Antibody side chains at the surface of a DNA ligase

The target is an ATP-dependent DNA ligase from Actinomycetes, or possibly one domain of it. The site is a helical stretch rich in charged residues, together with neighboring loops.

The target sequence is: MQSRRKHPIRLTCEAIIAGYVSGSGSAAGGIGSLLLGAHNAAGELVYIGHVGTGFTAKARRELRAKLDELACPDPSFAAAPPRAVAHQATWCRPQLVGDVFYREFTDRLRHPSWRGLRTDKLPHQVSLPGEH

The starting antibody Fv is: VH: DVQLQESGPSLVKPSQTLSLTCSVTGDSRSFRLWSWIRKFPGNRLEYMGYVSTDGDTYYNPSLKSRISITRDTSKNQYYLDLNSVTTEDTATYYCANGGLDYWGQGTLVTVSA VL: DIVLTQSPATLSVTPGNSVSLSCRASQSVGSLLHWYQQKSHESPRLLIKYVSTLESGIPSRFSGSGSGTDFTLSINSVETEDFGMYFCQQSISQPLTFGGGTKLEIK

Here is the predicted structure of the unmutated complex.
Amino acid sequence: MQSRRKHPIRLTCEAIIAGYVSGSGSAAGGIGSLLLGAHNAAGELVYIGHVGTGFTAKARRELRAKLDELACPDPSFAAAPPRAVAHQATWCRPQLVGDVFYREFTDRLRHPSWRGLRTDKLPHQVSLPGEH
Amino acid sequence: DVQLQESGPSLVKPSQTLSLTCSVTGDSRSFRLWSWIRKFPGNRLEYMGYVSTDGDTYYNPSLKSRISITRDTSKNQYYLDLNSVTTEDTATYYCANGGLDYWGQGTLVTVSA
Amino acid sequence: DIVLTQSPATLSVTPGNSVSLSCRASQSVGSLLHWYQQKSHESPRLLIKYVSTLESGIPSRFSGSGSGTDFTLSINSVETEDFGMYFCQQSISQPLTFGGGTKLEIK
């Protein structure tokens, strides 16, 4: 019954950048990964995962500079992200929106890949994946 | 609470270097960038550049290589040097954080022979 | 550089009336559009950040709206203390840029 291969479905969502982890190795001087959020039905900012792929080296450095302008002492998420990610994070005011490819969403984006900033969307317009 | 204060000369002769200090007091630990902005006669505001707490800089291309922004983290002070000034550099100079939430009071610098 | 065009350059208003100030960006700035008030001999005062977020201590008669390239600062029932210069500012792209300003003056 596997004569027909399952084709991966790649979904797209908008996500809010609420923090980053600094890059290392080939990503030094830029972001390593972005901590992503979206609003639930109650209007709370919910952590939906982090993305570390889909960036050029130039984009990593440009994002780092933009996010440092937005740096703030405390996370904007209603509940803390997992400690493994949070302890290395620089928190940012949740004002930048981008596109993210992903395979599925339960409580986190699975296999996310960054596609770029969305300058036509406001953060309050960003809902959890599949809740349009 | 964070406060910023500019200090330096109010009069500089053409061709000299304009040098200003921004002194920061209060809890500034969450701020990563420190900026300089100037306002010309006629109400035009120009963003000049920044220095980060890690020493990285950005300079507005309009200033070419005339600008230098440096820091002394032990004194919590940030410095602007603008070389080879002309009368067109007469402006009120402000320091601010990266998000431009917090501004100093500003200092008028006149470039005149 | 992203050019911010403010209009009108001067706006004369009788206290108690409402006004709207326009800021148009040469390209999209997302939500990173901010409004400042500056009175004579003072530093700029942040009024509104991120299009519509009112800063602490700013009266509720101030509000902001817009998206993409077109933004508006609104003042309901202008008071005498509101007269002065108003600037928009974008922070999506370096160099950060400001509009040319709108002078709000008594009619």
């Amino acid at each position: 019954m596997q004569s027909r291969r399952k084709h991966p479905i790649r979904l797209t969502c908008e996500a809010i950048i609420a923090g980053y982890v600094s890059g290392s190795g080939s990503a030094a001087g830029g972001i390593g990964s972005l901590l992503l959020g979206a609003h639930n039905a109650a209007g709370e900012l919910v952590y939906i995962g982090h993305v570390g792929t889909g960036f050029t080296a130039k984009a990593r450095r440009e994002l780092r500079a933009k996010l440092d302008e937005l740096a703030c002492p405390d996370p904007s998420f209603a509940a803390a992200p997992p400690r493994a990610v949070a302890h290395q994070a620089t928190w940012c005011r949740p004002q930048l929106v981008g596109d993210v490819f992903y395979r599925e969403f339960t409580d986190r984006l699975r296999h996310p890949s960054w596609r770029g900033l969305r300058t036509d969307k406001l953060p309050h317009q960003v809902s959890l994946p599949g809740e349009h | 609470d964070v406060q910023l204060q500019e200090s330096g000369p109010s009069l500089v002769k053409p061709s000299q270097t304009l040098s200003l200090t921004c002194s920061v007091t209060g809890d500034s630990r969450s701020f990563r960038l420190w900026s300089w902005i100037r306002k010309f006669p006629g109400n035009r505001l120009e963003y000049m550049g920044y220095v980060s707490t890690d020493g990285d800089t950005y300079y507005n291309p309009s200033l070419k290589s005339r600008i230098s922004i440096t820091r002394d983290t032990s004194k919590n002070q940030y410095y602007l040097d603008l070389n080879s000034v002309t009368t067109e550099d007469t402006a009120t100079y402000y320091c601010a954080n990266g998000g431009l939430d917090y501004w100093g009071q500003g200092t008028l610098v006149t470039v005149s022979a | 550089d992203i050019v911010l065009t403010q209009s009108p350059a001067t706006l004369s208003v009788t206290p108690g009336n409402s006004v709207s100030l326009s800021c148009r960006a040469s390209q999209s700035v997302g939500s990173l559009l901010h409004w400042y008030q500056q009175k004579s001999h003072e530093s700029p005062r942040l009024l509104i950040k991120y299009v519509s977020t009112l800063e602490s201590g700013i009266p509720s008669r101030f509000s902001g709206s817009g998206s993409g390239t077109d933004f508006t600062l609104s003042i309901n029932s202008v008071e005498t203390e509101d007269f002065g210069m108003y600037f928009c500012q974008q922070s999506i792209s370096q160099p950060l840029t400001f509009g040319g300003g709108t002078k709000l003056e008594i009619k």

Numbering runs sequentially along each chain and follows no antibody scheme. On the target, the helix spans Arg64 to Leu70, and the loops supply Pro73, Arg93, Gln95, Leu96 and Thr119. Every structure and outcome here is computed, with no binding measured. Each mutant is made from, and compared with, the best design so far, which we call the template.

What happens when light G30T gives a glycine in CDR-L1 a branched side chain? Predicted binding is weaker. The glycine only grazes the target's Thr119 and Leu122. Threonine rests against Thr119, but light Ser31 loses its hydrogen bond to the backbone of target Gln95, and light Leu32 leaves target Leu96. The new contact seems to come at its neighbors' expense.

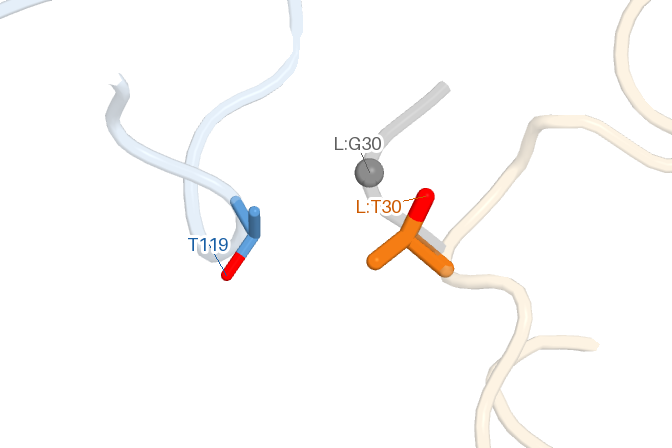
Light G30T beside target Thr119, with the old side chain gray, the new one orange and the target blue. Each close-up shows one of several predicted models, with close polar atoms joined by dashes; the text goes by what most predictions agree on, which may be fewer bonds.

What about an aromatic ring there, light G30F? The change is predicted to be severely damaging. The antibody no longer has a reliable placement on the target, so there are no new contacts to read. The ring probably needs more room than the space beside target Thr119 offers.

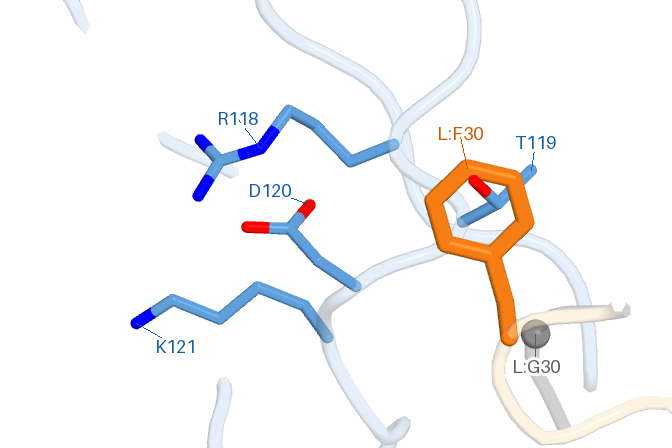
Light G30F overlaid on the template's pose, with target Arg118, Thr119, Asp120 and Lys121.

How does this loop take two acids, light S28E and S31D? Together they are predicted to weaken binding greatly. In the template, light Ser28 hydrogen-bonds to target Thr119, and light Ser31 to the backbone of target Gln95. The mutant's position is uncertain. Carboxylates cannot donate hydrogen bonds as hydroxyls do, which may matter, though neither change can be blamed individually.

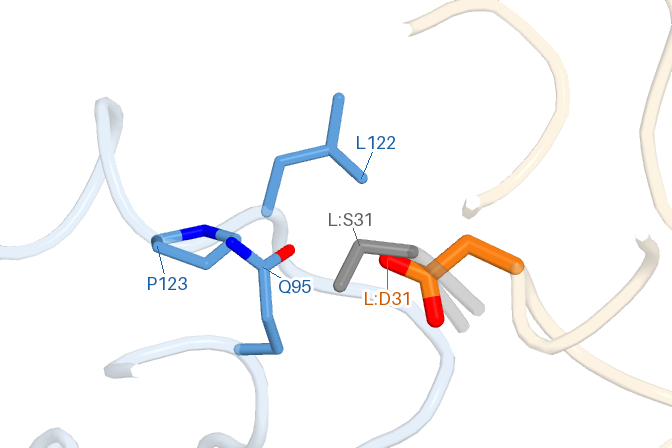
Light S31D with target Gln95, Leu122 and Pro123.

Moving to CDR-L3, what would you expect of light S91Y? Predicted binding is much weaker. The serine just brushes target Glu69, and with tyrosine the complex has no dependable arrangement. So faint a starting contact does not explain the loss.

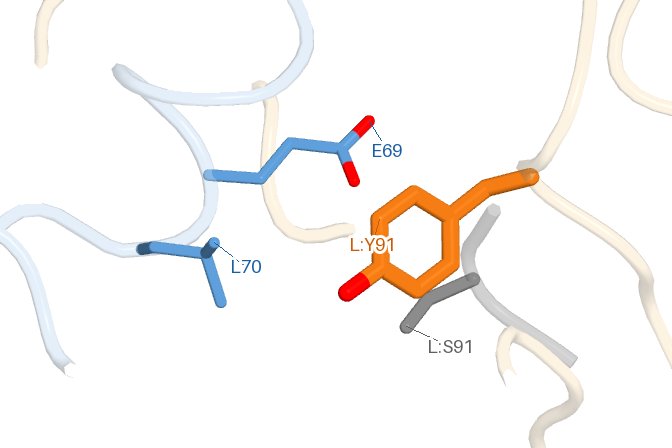
Light S91Y with target Glu69 and Leu70.

And if we combine light G30S with light S91F? The pair is predicted to be neutral, so the template stays. Light Ser30 hydrogen-bonds to the backbone of target Thr119, while light Phe91 skims target Lys66, Glu69 and Leu70. Heavy Arg32 gains contact with target Thr90, and heavy Gly99 a backbone hydrogen bond with Glu69, but light Ser31 loses its bond to Gln95. Position 30 appears to prefer small residues. Since phenylalanine fits at 91 in this pairing, bulk alone is a poor explanation for the tyrosine result.

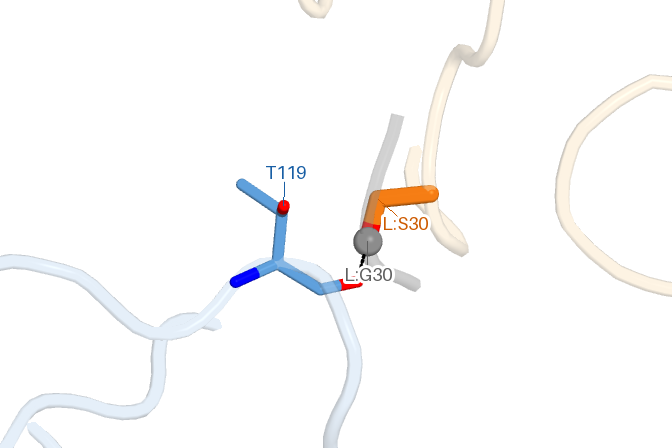
Light G30S with target Thr119.

What does heavy L33E do in CDR-H1? It is predicted to be highly deleterious. The leucine lies against target Asp68 and Glu69, whereas the mutant cannot be placed with confidence. A likely reason is repulsion, since the change sets a negative charge beside these acids.

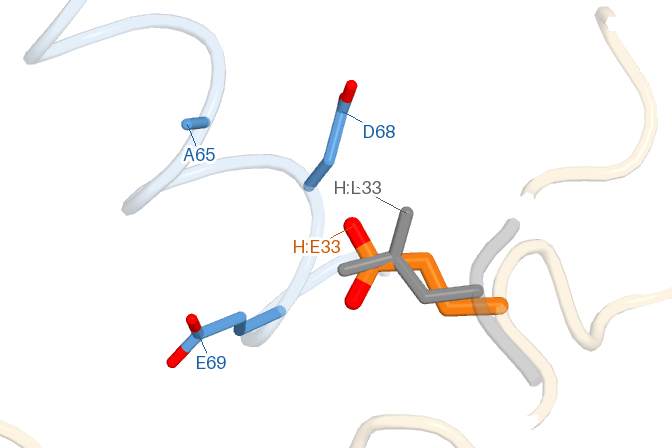
Heavy L33E overlaid on the template's pose, with target Ala65, Asp68 and Glu69.

How much difference does one methyl group make, in light S91T? Predicted binding is far weaker. The serine's faint contact with target Glu69 gives way to a poorly defined complex. Branching close to the backbone might disturb the loop, but the contacts leave the pattern at this position unexplained.

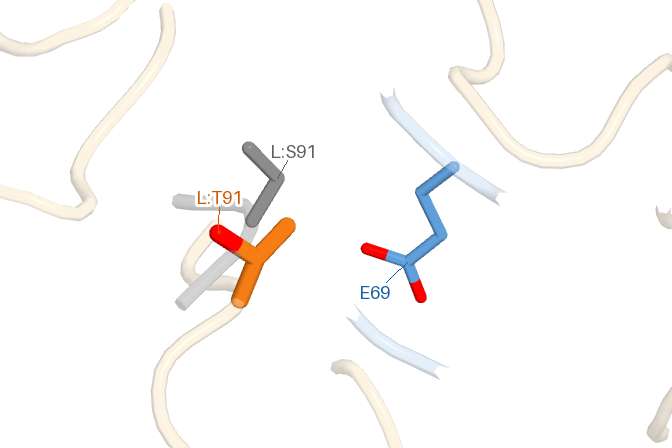
Light S91T with target Glu69.

What comes of changing both chains, with heavy S30T and light Q94Y? The combination is predicted to be advantageous and becomes the template. Light Tyr94 keeps the glutamine's hydrogen bond to target Glu69 and adds packing against Ala65 and Glu69. Heavy Tyr50 also meets Ala65. Meanwhile, heavy Thr30 loosens the contact with target Pro73, heavy Leu33 leaves Glu69, and heavy Asp101 loses its salt bridge to target Arg93. A ring that both packs and hydrogen-bonds plausibly suits the helix, but the gain belongs to the pair.

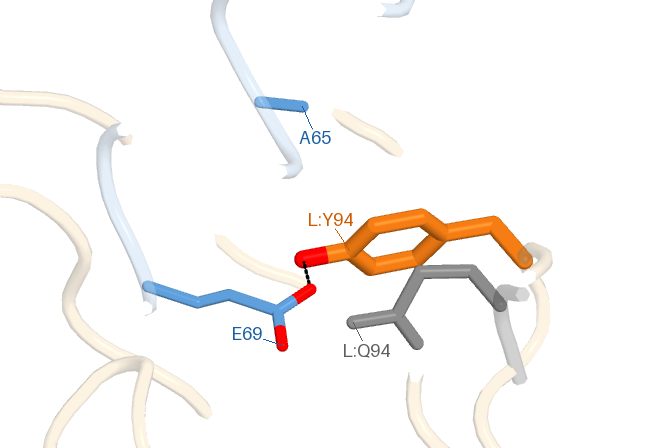
Light Q94Y with target Ala65 and Glu69.

Does moving a branch point matter, as in light I92L? The change is predicted to be tolerated, without gain, and is not kept. Both residues hydrogen-bond to target Lys66 through their backbone, which may explain the indifference. Leucine gives up the isoleucine's packing against target Thr119, and light Ser31 loses its bonds to Gln95, while heavy Arg32 gains contact with target Ala71.

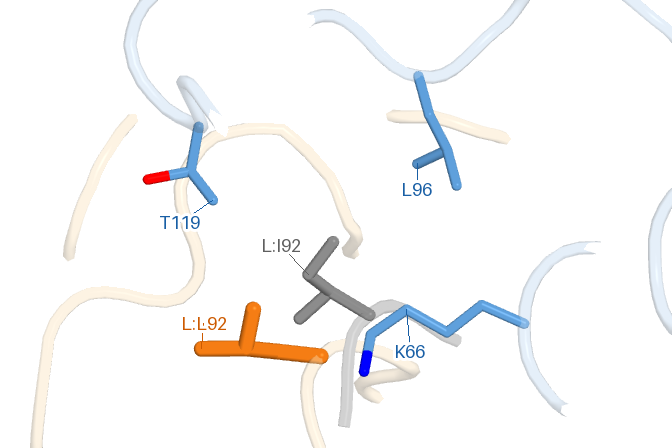
Light I92L with target Lys66, Leu96 and Thr119.

What if light L96K brings a positive charge into CDR-L3? This is predicted to strengthen binding, and the lysine is carried forward. The leucine hardly reaches target Glu69, but lysine forms a salt bridge with it. A long, flexible side chain ending in an amine seems well matched to this acid.

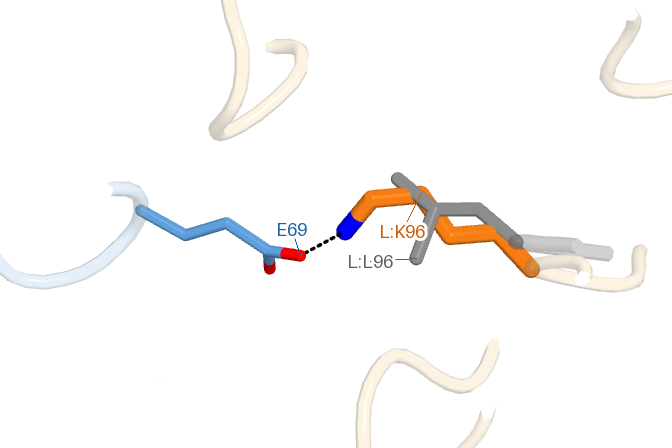
Light L96K with target Glu69.

How do heavy L33R and light Y50I fare together? They are predicted to be very damaging. Heavy residue 33 trades target Asp68 for Ala65. Light Tyr50 covers target Leu70, Arg93 and Gln95, whereas isoleucine reaches only Gln95. The antibody shifts: heavy Thr30 meets target Cys72 and Pro73, and heavy Asp101 pairs with Arg93 again, but CDR-L1 loses contacts with Thr119 and Gln95. Either the added charge or the missing ring could be responsible.

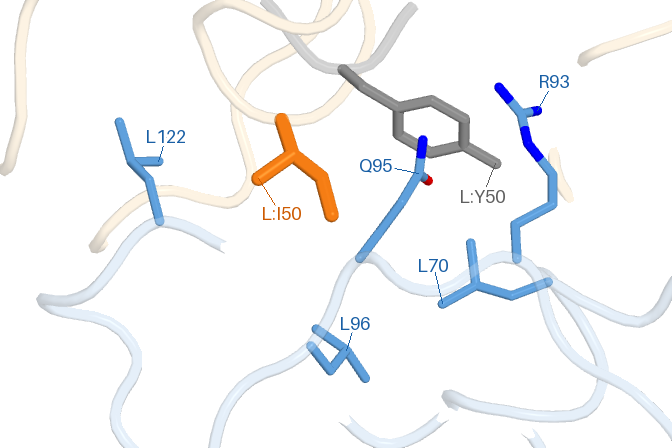
Light Y50I with target Leu70, Arg93, Gln95, Leu96 and Leu122.

What about the other chain's tyrosine, heavy Y50I, alongside light S93T? Predicted binding is much weaker. Isoleucine loses the tyrosine's hold on target Ala65, and light Thr93 merely grazes Lys66, where serine has no lasting contact. Heavy Arg32 also stops packing against target Asp68, and heavy Asp54 loses its salt bridge to Arg64. The heavy chain's grip on the helix appears to loosen, though the two changes cannot be separated.

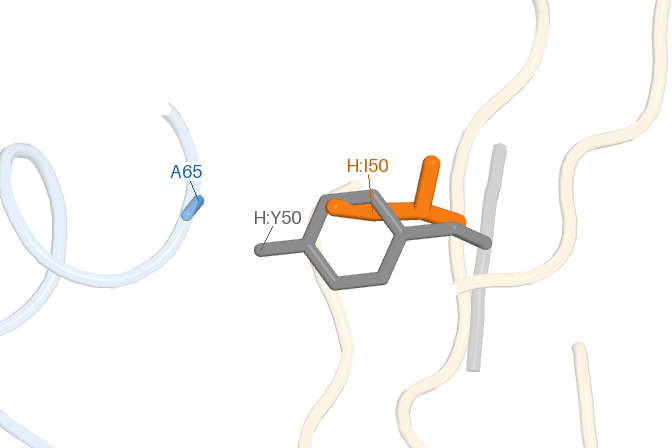
Heavy Y50I with target Ala65.

Back in CDR-L1, what follows from light L32F? It is predicted to be beneficial and joins the template. Phenylalanine keeps the leucine's contact with target Leu96 and extends to Thr119, suggesting that a broad ring covers this patch better. Light Ser31 switches its hydrogen bond from the backbone of target Gln95 to that of Thr119, while light Ser28 and Gly30 give up contacts with Thr119. Heavy Thr30 settles against target Cys72 and Pro73.

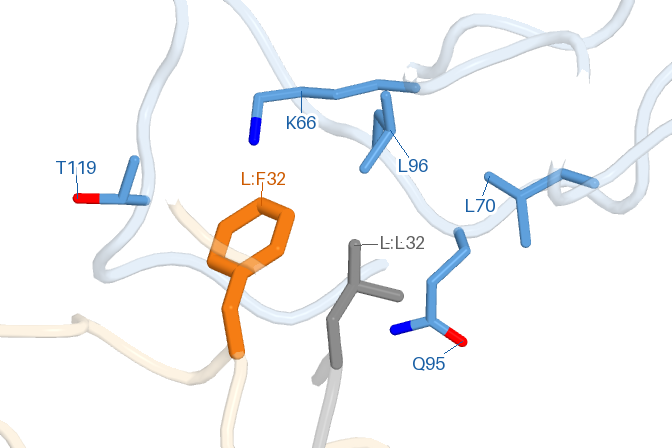
Light L32F with target Lys66, Leu70, Gln95, Leu96 and Thr119.

What do two conservative changes, heavy Y50F and light K96R, bring? The pair is predicted to be deleterious, and the template stands. Heavy Phe50 sits against target Ala65, which the tyrosine now only brushes. Arginine preserves the salt bridge to target Glu69 but comes close to the positive Lys66, and light Tyr50 loses contact with target Leu70. Repulsion is a plausible cause, although the missing hydroxyl may contribute.

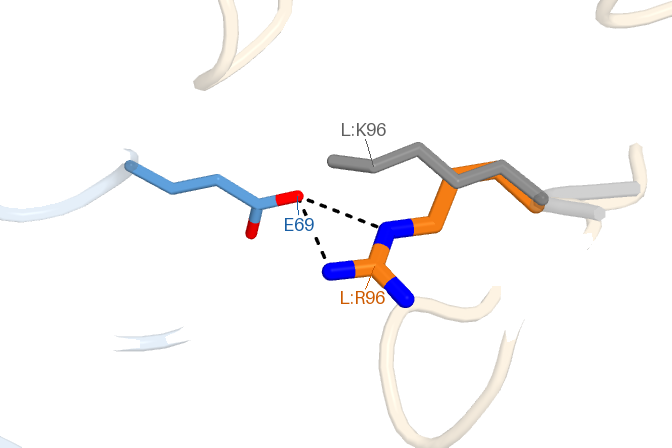
Light K96R with target Glu69.

The best design overall carries heavy S30T and light L32F, Q94Y and L96K. Its predicted binding is far stronger than that of the starting antibody, and its interface is modelled with confidence.

Its sequence is: VH: DVQLQESGPSLVKPSQTLSLTCSVTGDSRTFRLWSWIRKFPGNRLEYMGYVSTDGDTYYNPSLKSRISITRDTSKNQYYLDLNSVTTEDTATYYCANGGLDYWGQGTLVTVSA VL: DIVLTQSPATLSVTPGNSVSLSCRASQSVGSFLHWYQQKSHESPRLLIKYVSTLESGIPSRFSGSGSGTDFTLSINSVETEDFGMYFCQQSISYPKTFGGGTKLEIK

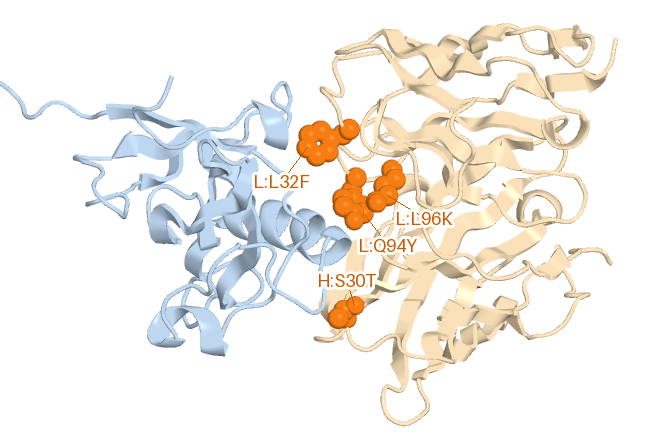
The whole final complex, with the target pale blue, the antibody pale orange and the side chains that differ from the start as orange spheres.

So what does this target want from a binder? At the helix, the predictions favor lysine at light 96, paired with target Glu69. They also favor tyrosine at light 94, bonding to that acid and covering Ala65, tested only together with threonine at heavy 30. Heavy Arg32 and Asp54 complement target Asp68 and Arg64, and the CDR-L3 backbone holds Lys66. Toward the loops, aromatic rings carry the packing: light Phe32 against target Leu96 and Thr119, and light Tyr50 against Leu70 and Gln95.

The predictions also favor keeping light 30 small, serine at light 91, leucine at heavy 33 and, on the evidence of paired changes, tyrosine at position 50 of both chains. They argue against an acid facing target Asp68 and Glu69, against acids at light 28 and 31 together and, more tentatively, against a positive charge that strays close to target Lys66.